# A nanobody against a bacterial DUF2442 protein

The target is a bacterial protein containing a DUF2442 domain, and the sequence shown may be just one domain of it. The site is a surface of β-strands, bordered by a loop and helices, where hydrophobic and charged side chains lie side by side.

Target sequence: MYYEIVEAKYLKNYLVEVKFQDGKSGIVNLEEYKNKGGVFSKFNDPGFFKNVKLNKEFGVLTWDGEIDIAPETIYSLAIGEPLPDWMQKDVGNEVA

Starting nanobody (VHH): EVQLVESGGRLVRTGGSLRLSCAASGSAFYSKIVGWFRQAPGKEREVVALIDILGGVTWHADFVKGRFTISRDNAKNTVYLQMNSLKPEDTAVYYCAAKRLFEKWGYWGQGTQVTVSS

Here is the predicted structure of the unmutated complex.
Amino acid sequence: MYYEIVEAKYLKNYLVEVKFQDGKSGIVNLEEYKNKGGVFSKFNDPGFFKNVKLNKEFGVLTWDGEIDIAPETIYSLAIGEPLPDWMQKDVGNEVA
Amino acid sequence: EVQLVESGGRLVRTGGSLRLSCAASGSAFYSKIVGWFRQAPGKEREVVALIDILGGVTWHADFVKGRFTISRDNAKNTVYLQMNSLKPEDTAVYYCAAKRLFEKWGYWGQGTQVTVSS
């Protein structure tokens, strides 16, 4: 599905760089998750959050193989408003 | 040729406000993340704020939260740092930097001096 994650890299604090199946990319800020309780309370340890990985089989972000966030949620958080056409023309002029 | 040009740095009093601008030209159009960094004399450079140009997602360092706001004007190819409630410890050279996702920071401006007097 278009919201499956195909590339991910930890950036800083609670920021992760992500690229999706539809070719769109951005950063997601997951800081609010440290306050959601349950398994997400582990995000209050920055060393734990920094170990984020991509589960390539399902296209989802995972921590310790036990914590996932729905890729639709990551897509929504990362892919906000579209840029003006002039900012995107030089990156990928057309679909290959 | 990539060019990032910072502007707006000057002397201001404690409690004052200042807006920095980062104008991008050339290959900087390919950059997807823009950041403001600062470096005080004798200290290491530190990231102040980040913005994802495509998605508009922002991040601010804890030491500036509630006081500084990064923003973009994509029509002008410009990123701003609005600096409010300035403190003497905010005195530094402020740098604009840009990178593509998944790459290192590859584009840097020459910096603009901000000085906050007591």
């Amino acid at each position: 599905m278009y919201y499956e994650i195909v590339e991910a890299k930890y950036l800083k604090n609670y920021l992760v760089e992500v690229k999706f199946q539809d070719g769109k990319s951005g950063i997601v800020n997951l800081e609010e998750y440290k306050n959601k309780g349950g398994v997400f309370s582990k995000f209050n340890d920055p060393g734990f959050f920094k170990n984020v990985k991509l589960n390539k089989e399902f296209g989802v972000l995972t921590w310790d193989g036990e914590i996932d966030i729905a890729p639709e949620t990551i897509y929504s958080l990362a892919i906000g408003e579209p840029l003006p056409d002039w900012m995107q023309k030089d990156v990928g002029n057309e679909v290959a | 040729e990539v060019q990032l040009v910072e502007s707006g740095g000057r002397l201001v009093r404690t409690g004052g406000s200042l807006r920095l601008s980062c104008a991008a030209s050339g290959s900087a159009f390919y950059s997807k993340i823009v950041g403001w960094f600062r470096q005080a004399p004798g200290k290491e450079r530190e990231v102040v704020a980040l913005i994802d140009i495509l998605g508009g997602v922002t991040w601010h360092a804890d030491f500036v939260k509630g006081r500084f706001t990064i923003s973009r004007d994509n029509a002008k190819n410009t990123v701003y740092l609005q600096m409010n409630s300035l403190k003497p410890e905010d005195t530094a050279v402020y740098y604009c930097a840009a990178k593509r996702l998944f790459e290192k920071w590859g584009y840097w401006g020459q910096g603009t001096q901000v000085t906050v007097s007591s």

Numbering is sequential along each chain and follows no antibody scheme. All structures and effects on binding described here are computed predictions, not laboratory measurements.

At the start, the nanobody's CDR3 loop lies on the target's strands, CDR2 reaches the target's K12, N13, L15 and I27, and part of CDR1 meets the target's C-terminal stretch. Each step makes one or more substitutions in the baseline, the best design so far, and is compared with it.

## CDR3 and the periphery of the interface

Step 1. The binder with G55V/F102E is predicted to bind far less avidly than the baseline. In CDR3, F102 rests against the target's E7, A8, K9, E17, V18 and K19, while G55 in CDR2 only grazes the target's A78, G80 and E81. The variant has no reliable placement. Glutamate may be repelled by E7 and E17, and valine may crowd a spot that suits glycine, but the effects cannot be separated.

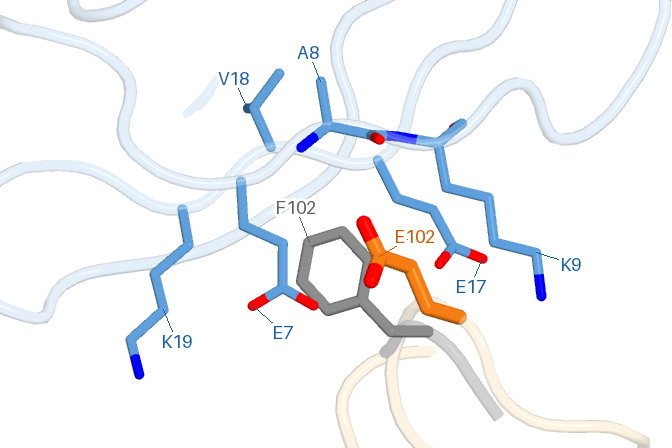
F102E laid onto the earlier design's pose, with the old side chain gray, the new one orange and target residues E7, A8, K9, E17, V18 and K19 blue. In every panel, a dashed line is a polar contact in that particular model; only those that persist from model to model count as bonds in the text.

Step 2. With K104P, the binder is predicted to perform like the baseline. Neither lysine nor proline at this CDR3 position holds a lasting contact. The pose shifts, and the binder's F29, L54 and N74 leave the target's W86, L83 and P84, respectively, which suggests that these contacts are worth little. The starting design remains the baseline.

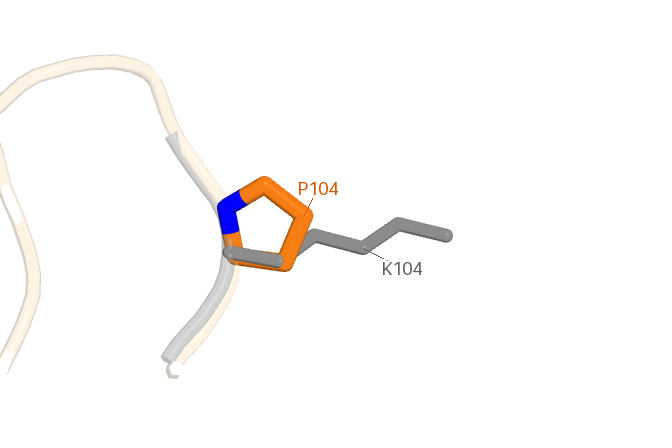
K104P, with no target residue close enough to draw.

Step 3. With F29M/Y30Q, the modelled complex seems about as tightly bound as before. The original CDR1 rings lie against the target, F29 on W86 and Y30 on V91, whereas their replacements find no steady partner. The pose shifts again, and the binder's L54, N74 and N77 also lose their hold on the C-terminal stretch. That region looks dispensable, and the pair is not kept.

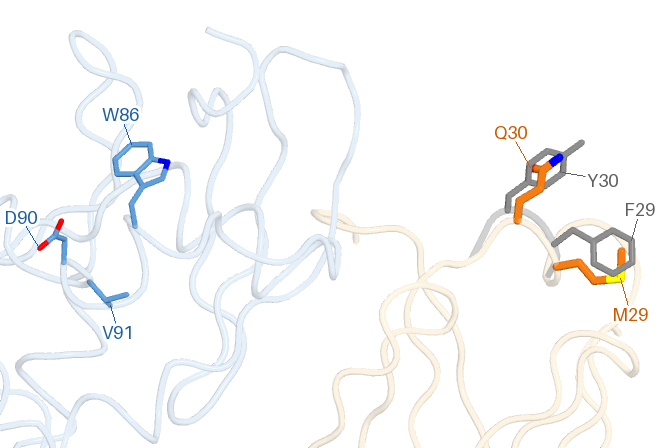
F29M/Y30Q with target residues W86, D90 and V91.

Step 4. In this model, Y30R/L50G appears to leave the binder much worse at binding the target. In the baseline, Y30 touches the target's V91 and L50 of CDR2 touches its L11; the variant cannot be placed with confidence. Since Y30 is replaced without evident cost in step 3, suspicion falls on L50G, which removes hydrophobic bulk and loosens the backbone, although arginine may do harm of its own.

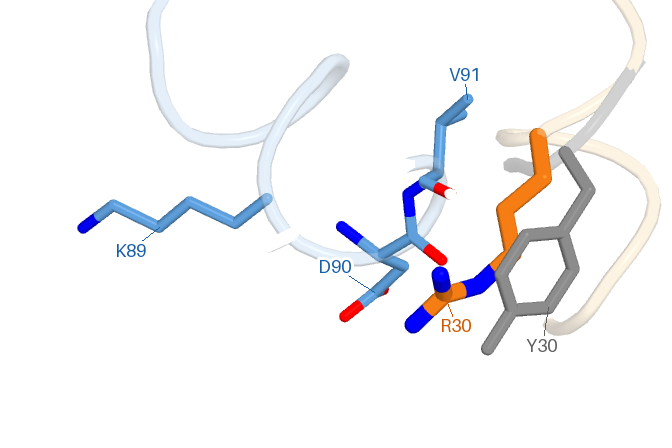
Y30R laid onto the earlier design's pose, with target residues K89, D90 and V91.

Step 5. The R100E/L101I variant is expected to bind more tightly, and it becomes the baseline. In CDR3, position 100 has no steady contact before or after, and I101 covers the target's E17, S25 and G26 just as leucine does. Elsewhere, the binder's T58 gains a backbone hydrogen bond to the target's N29, while its F29, L54 and N74 release the C-terminal stretch. The charge reversal or the β-branched isoleucine may reseat the loop, but neither can be credited alone.

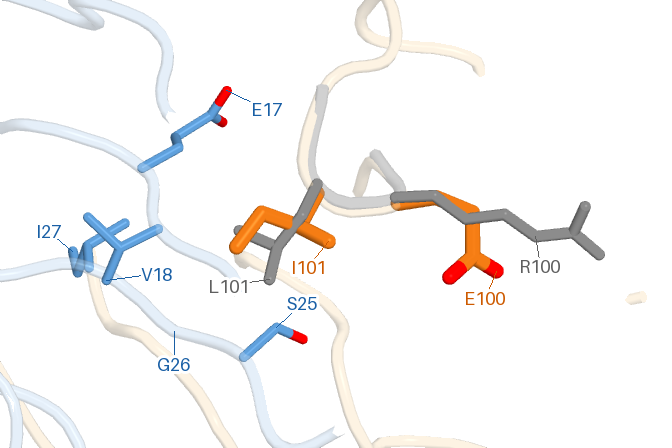
R100E/L101I with target residues E17, V18, S25, G26 and I27.

## CDR1 and CDR2 along the target's loop and strands

Step 6. The binder with I33V/W59T is predicted to bind far less avidly than the baseline. I33 in CDR1 sits against the target's E17 and I27, and W59 in CDR2 spreads over its K12, N13 and L15. Both substitutions shrink a contacting side chain, plausibly leaving gaps, and no dependable pose emerges.

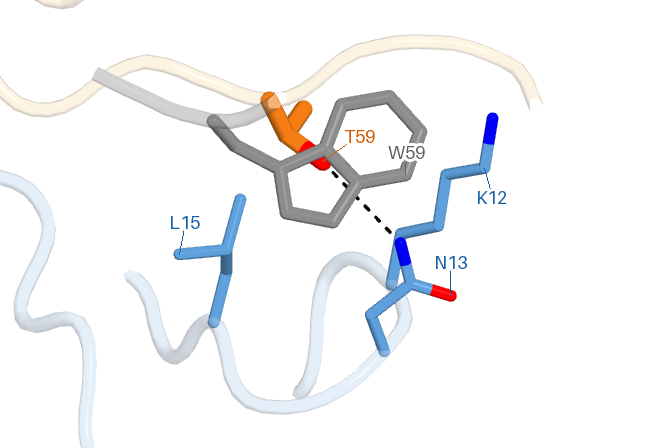
W59T with target residues K12, N13 and L15.

Step 7. With W59T alone, the binder is predicted to underperform the baseline. Threonine still touches the target's K12 and L15 and hydrogen-bonds to N13. The binder's L50, V57 and H60 gain contacts nearby, but its V47 leaves K12 and its D52 loses a hydrogen bond to the backbone of the target's I27. The gains apparently cannot replace a broad indole ring. The setback is smaller than in step 6, implying that I33V adds to the damage there.

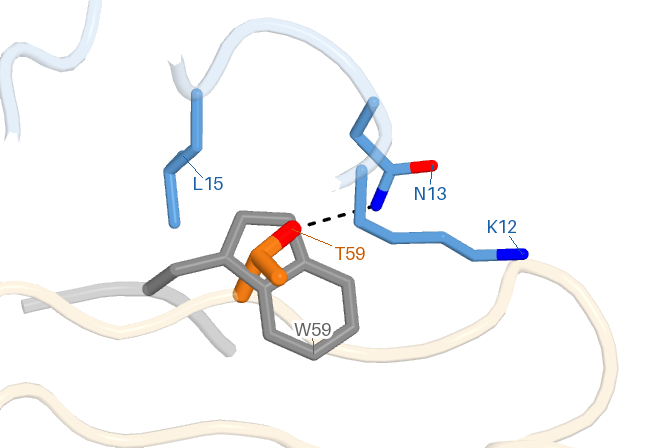
W59T on its own, with target residues K12, N13 and L15.

Step 8. With S31I/K32R, the modelled complex seems about as tightly bound, and the baseline stays. In CDR1, position 31 remains without a steady partner. R32, unlike the lysine, hydrogen-bonds to both the side chain and the backbone of the target's S25, while the binder's D52 loses its bond to the target's I27. New hydrogen bonds need not bring a net gain, partly because they replace bonds to water.

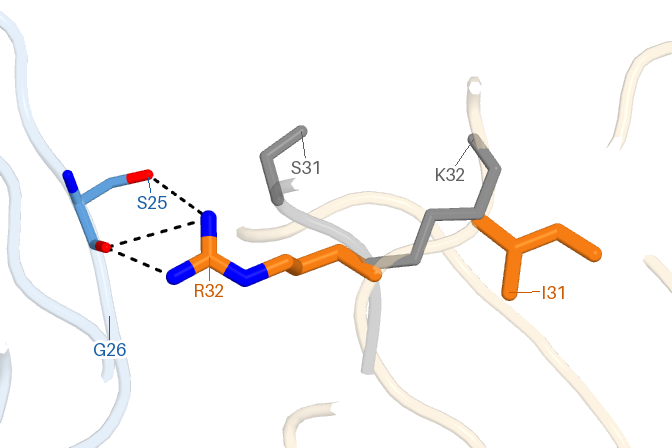
S31I/K32R with target residues S25 and G26.

## CDR3 and its neighbours across the site

Step 9. In this model, K99I/F102R appears to leave the binder far worse at binding. In the baseline CDR3, K99 forms a salt bridge with the target's E17, and F102 supplements its packing with backbone hydrogen bonds to the target's K9 and E17. The variant, which has no trustworthy pose, gives up both the lysine's charge and the ring. Either loss could be responsible.

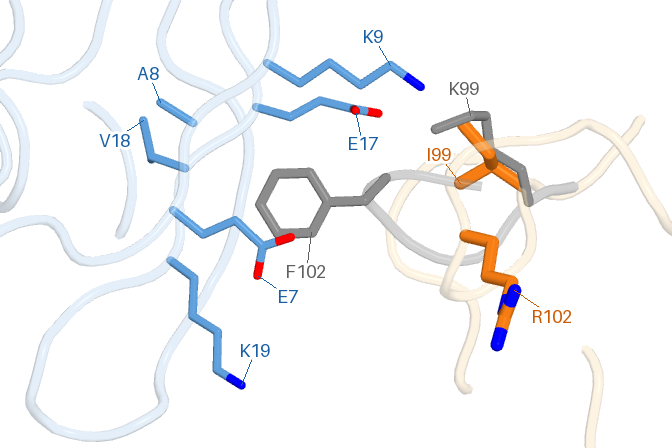
K99I/F102R laid onto the earlier design's pose, with target residues including E7, K9, E17 and K19.

Step 10. The K104P variant, now built on R100E/L101I, is expected to bind about as well as the baseline. As in step 2, neither residue engages the target steadily. This part of CDR3 seems to tolerate proline's restricted backbone without profiting from it, and K104 stays.

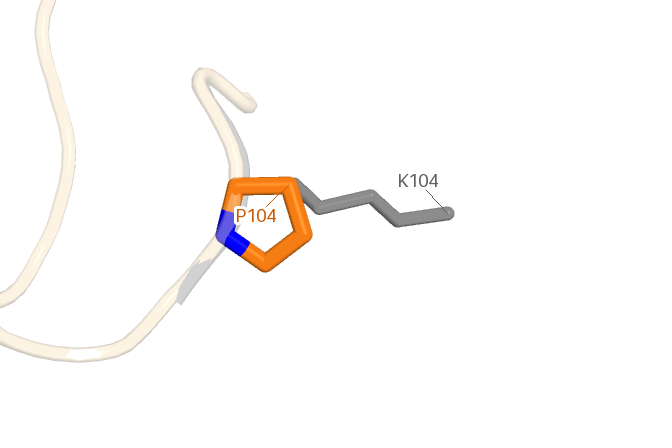
K104P, with no target residue near enough to be shown.

Step 11. The binder with D52N/F102Y is predicted to bind much less avidly than the baseline. D52 in CDR2 lies against the target's G26 and I27 and hydrogen-bonds to the I27 backbone, while F102 occupies its patch on the strands. Both substitutions look conservative, yet the variant finds no convincing pose. The patch may lack room for tyrosine's hydroxyl, or the aspartate's charge may matter.

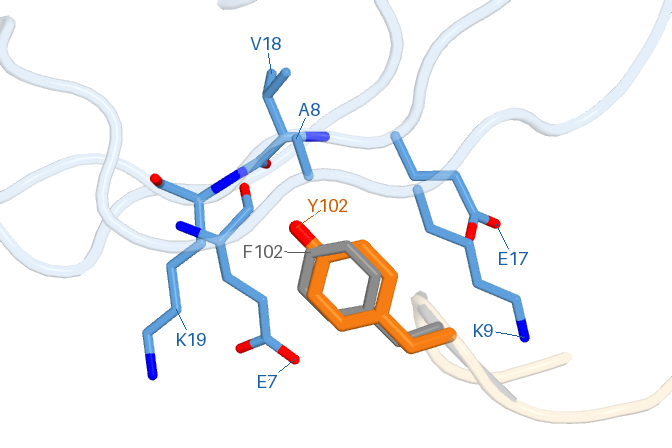
F102Y laid onto the earlier design's pose, with target residues including A8, K9, E17 and V18.

Step 12. With L50H/G55Y, the binder is predicted to fall far short of the baseline. These CDR2 residues only brush the target, L50 at L11 and L15, and G55 at A78 and I79. The variant cannot be positioned reliably. Light contact does not guarantee spare room: a polar histidine may suit the leucines poorly, and tyrosine may collide with the helix.

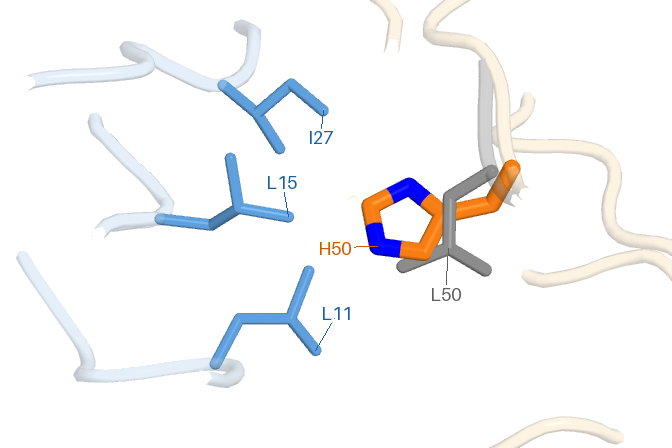
L50H laid onto the earlier design's pose, with target residues L11, L15 and I27.

Step 13. With S31L/T58L, the modelled complex seems far more loosely bound. Position 31 again makes no steady contact. In CDR2, the backbone hydrogen bond from position 58 to the target's N29 gives way to a glancing touch, and the binder's I33 leaves the target's E17. These modest changes do not readily explain so large a drop.

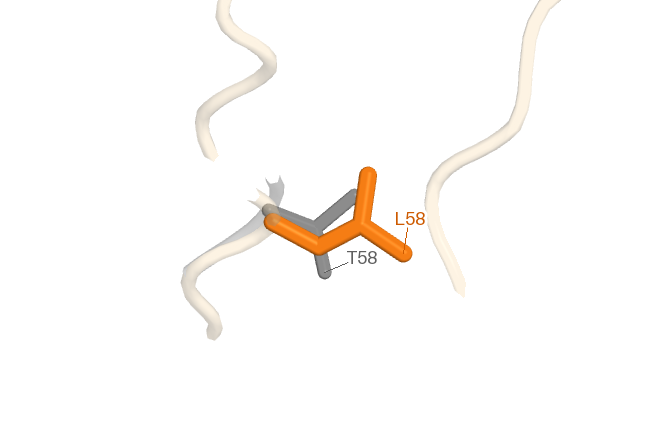
T58L, with the old binder laid onto the new pose and no target residue close enough to draw.

Step 14. In this model, F102S appears to leave the binder much worse at binding. Serine is too small to cover the target surface running from E7 to K9 and from E17 to K19, and no reliable pose remains. This single substitution isolates the importance of F102. Its ring probably rests on the strand backbones and the hydrocarbon stems of the lysines and glutamates, so a charged patch can still favor a nonpolar partner.

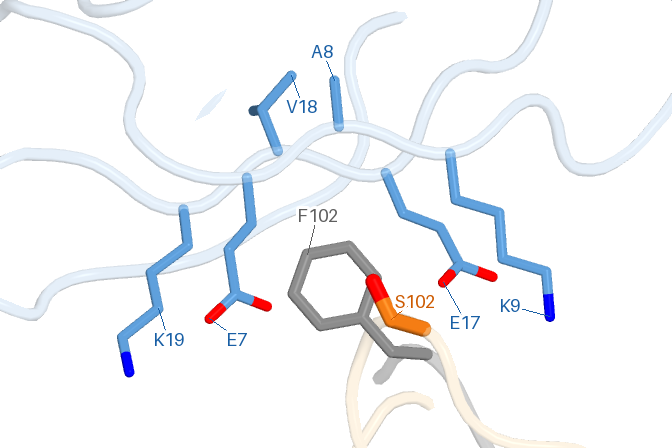
F102S with target residues E7, A8, K9, E17, V18 and K19.

Step 15. The D52I/F102R variant is expected to bind far less tightly than the baseline. Isoleucine cannot make D52's side-chain hydrogen bond to the target's I27, and arginine puts a flexible, charged chain where the ring meets the strands. The variant's placement is uncertain. Given step 14, losing F102 may be enough, so little can be concluded about D52.

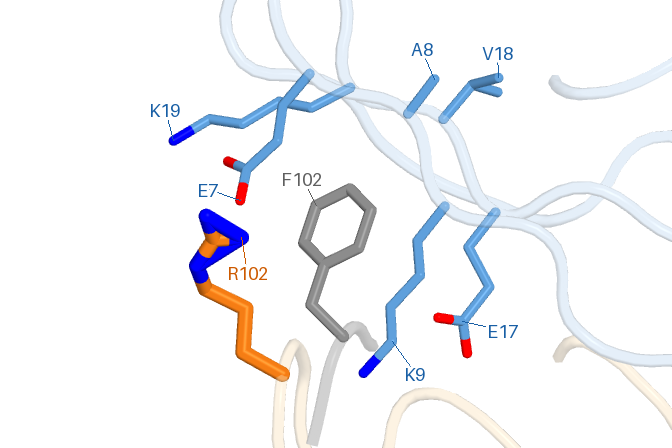
F102R laid onto the earlier design's pose, with target residues including E7, K9, E17 and K19.

## CDR1 and CDR2 around the target's I27 and N29

Step 16. The binder with K32F/T58A is predicted to bind more avidly, and both substitutions join the baseline. Neither lysine nor phenylalanine at CDR1 position 32 has a steady contact, and A58 only skims the target's N29, without the backbone hydrogen bond. The binder's L54 gains contact with the target's K24, while its D52 loses the hydrogen bond to I27. The loops may settle differently, but the contacts do not reveal which substitution helps.

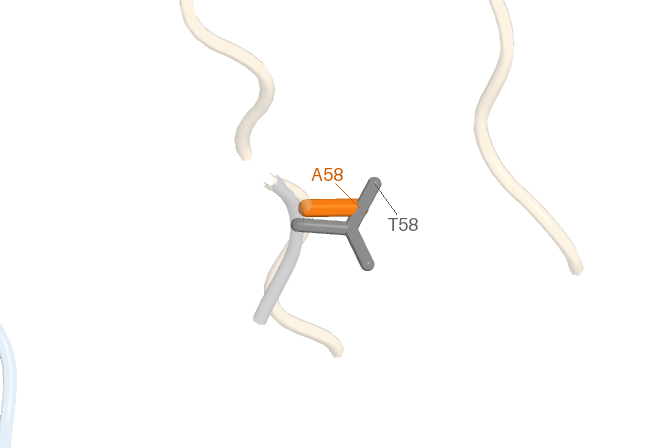
T58A, with no target residue close enough to draw.

Step 17. With I33L, the binder is predicted to outperform the baseline, and the substitution is carried forward. Isoleucine at this CDR1 position touches the target's E17 and I27, whereas leucine keeps only I27. The side chains are isomers, so shape is the likely explanation: branching farther from the backbone may fit hydrophobic I27 better. That would also agree with the suspected cost of the shorter, β-branched valine in step 6.

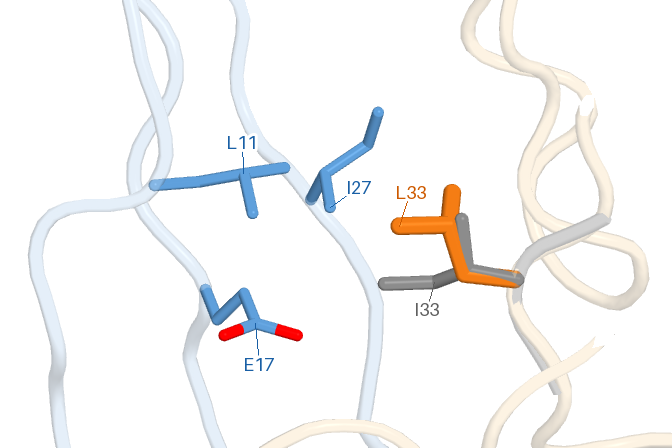
I33L with target residues L11, E17 and I27.

Step 18. With G55S/A58R, the modelled complex seems more loosely bound, and the pair is not kept. In CDR2, S55 goes beyond glycine's light touch, hydrogen-bonding to the backbone of the target's A78 and resting on I79. R58 restores the backbone bond to the target's N29, and the binder's V47 regains the target's K12. However, the binder's D52 and L54 leave the target's G26 and K24, so the new contacts may come at the price of a better seat on that strand.

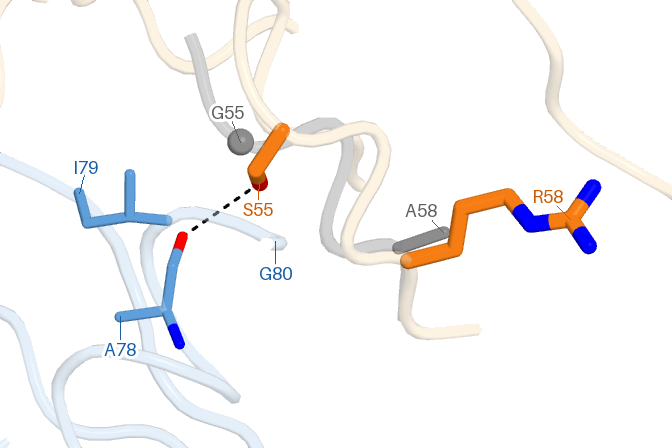
G55S/A58R with target residues A78, I79 and G80.

## The interface as a whole

The best design carries K32F/I33L/T58A/R100E/L101I. It is predicted to bind far better than the starting nanobody, and its interface is modelled with confidence.

Final sequence: EVQLVESGGRLVRTGGSLRLSCAASGSAFYSFLVGWFRQAPGKEREVVALIDILGGVAWHADFVKGRFTISRDNAKNTVYLQMNSLKPEDTAVYYCAAKEIFEKWGYWGQGTQVTVSS

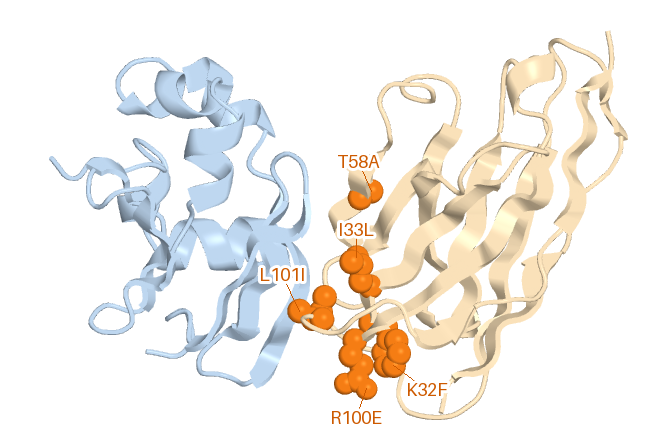
The whole final complex, with the target pale blue, the binder pale orange and the side chains that differ from the start as orange spheres.

The predictions favor a binder that covers the target's strands and the adjoining loop. The clearest preferences come from single substitutions: phenylalanine at binder position 102 on the patch around the target's K9 and E17, a broad tryptophan at 59 over its K12, N13 and L15, and leucine at 33 against its I27.

Around these, the binder's I101 covers the target's E17, S25 and G26. In CDR2, D52 meets the target's G26 and I27, L54 its K24, and V57 its I27 and A78. The binder's K99 and framework K65 form salt bridges with the target's E17 and E31, respectively. None of these supporting positions is tested alone, but the pattern suggests mostly aliphatic packing, with lysines facing those glutamates.

The predictions argue against small, polar or charged replacements for F102 and against shrinking W59. More tentatively, since the evidence comes from paired substitutions, they favor keeping L50 and G55 and avoiding bulk at position 58. Contacts with the target's C-terminal stretch appear expendable, and extra hydrogen bonds are a poorer guide to predicted binding than nonpolar side chains of the shape the surface prefers.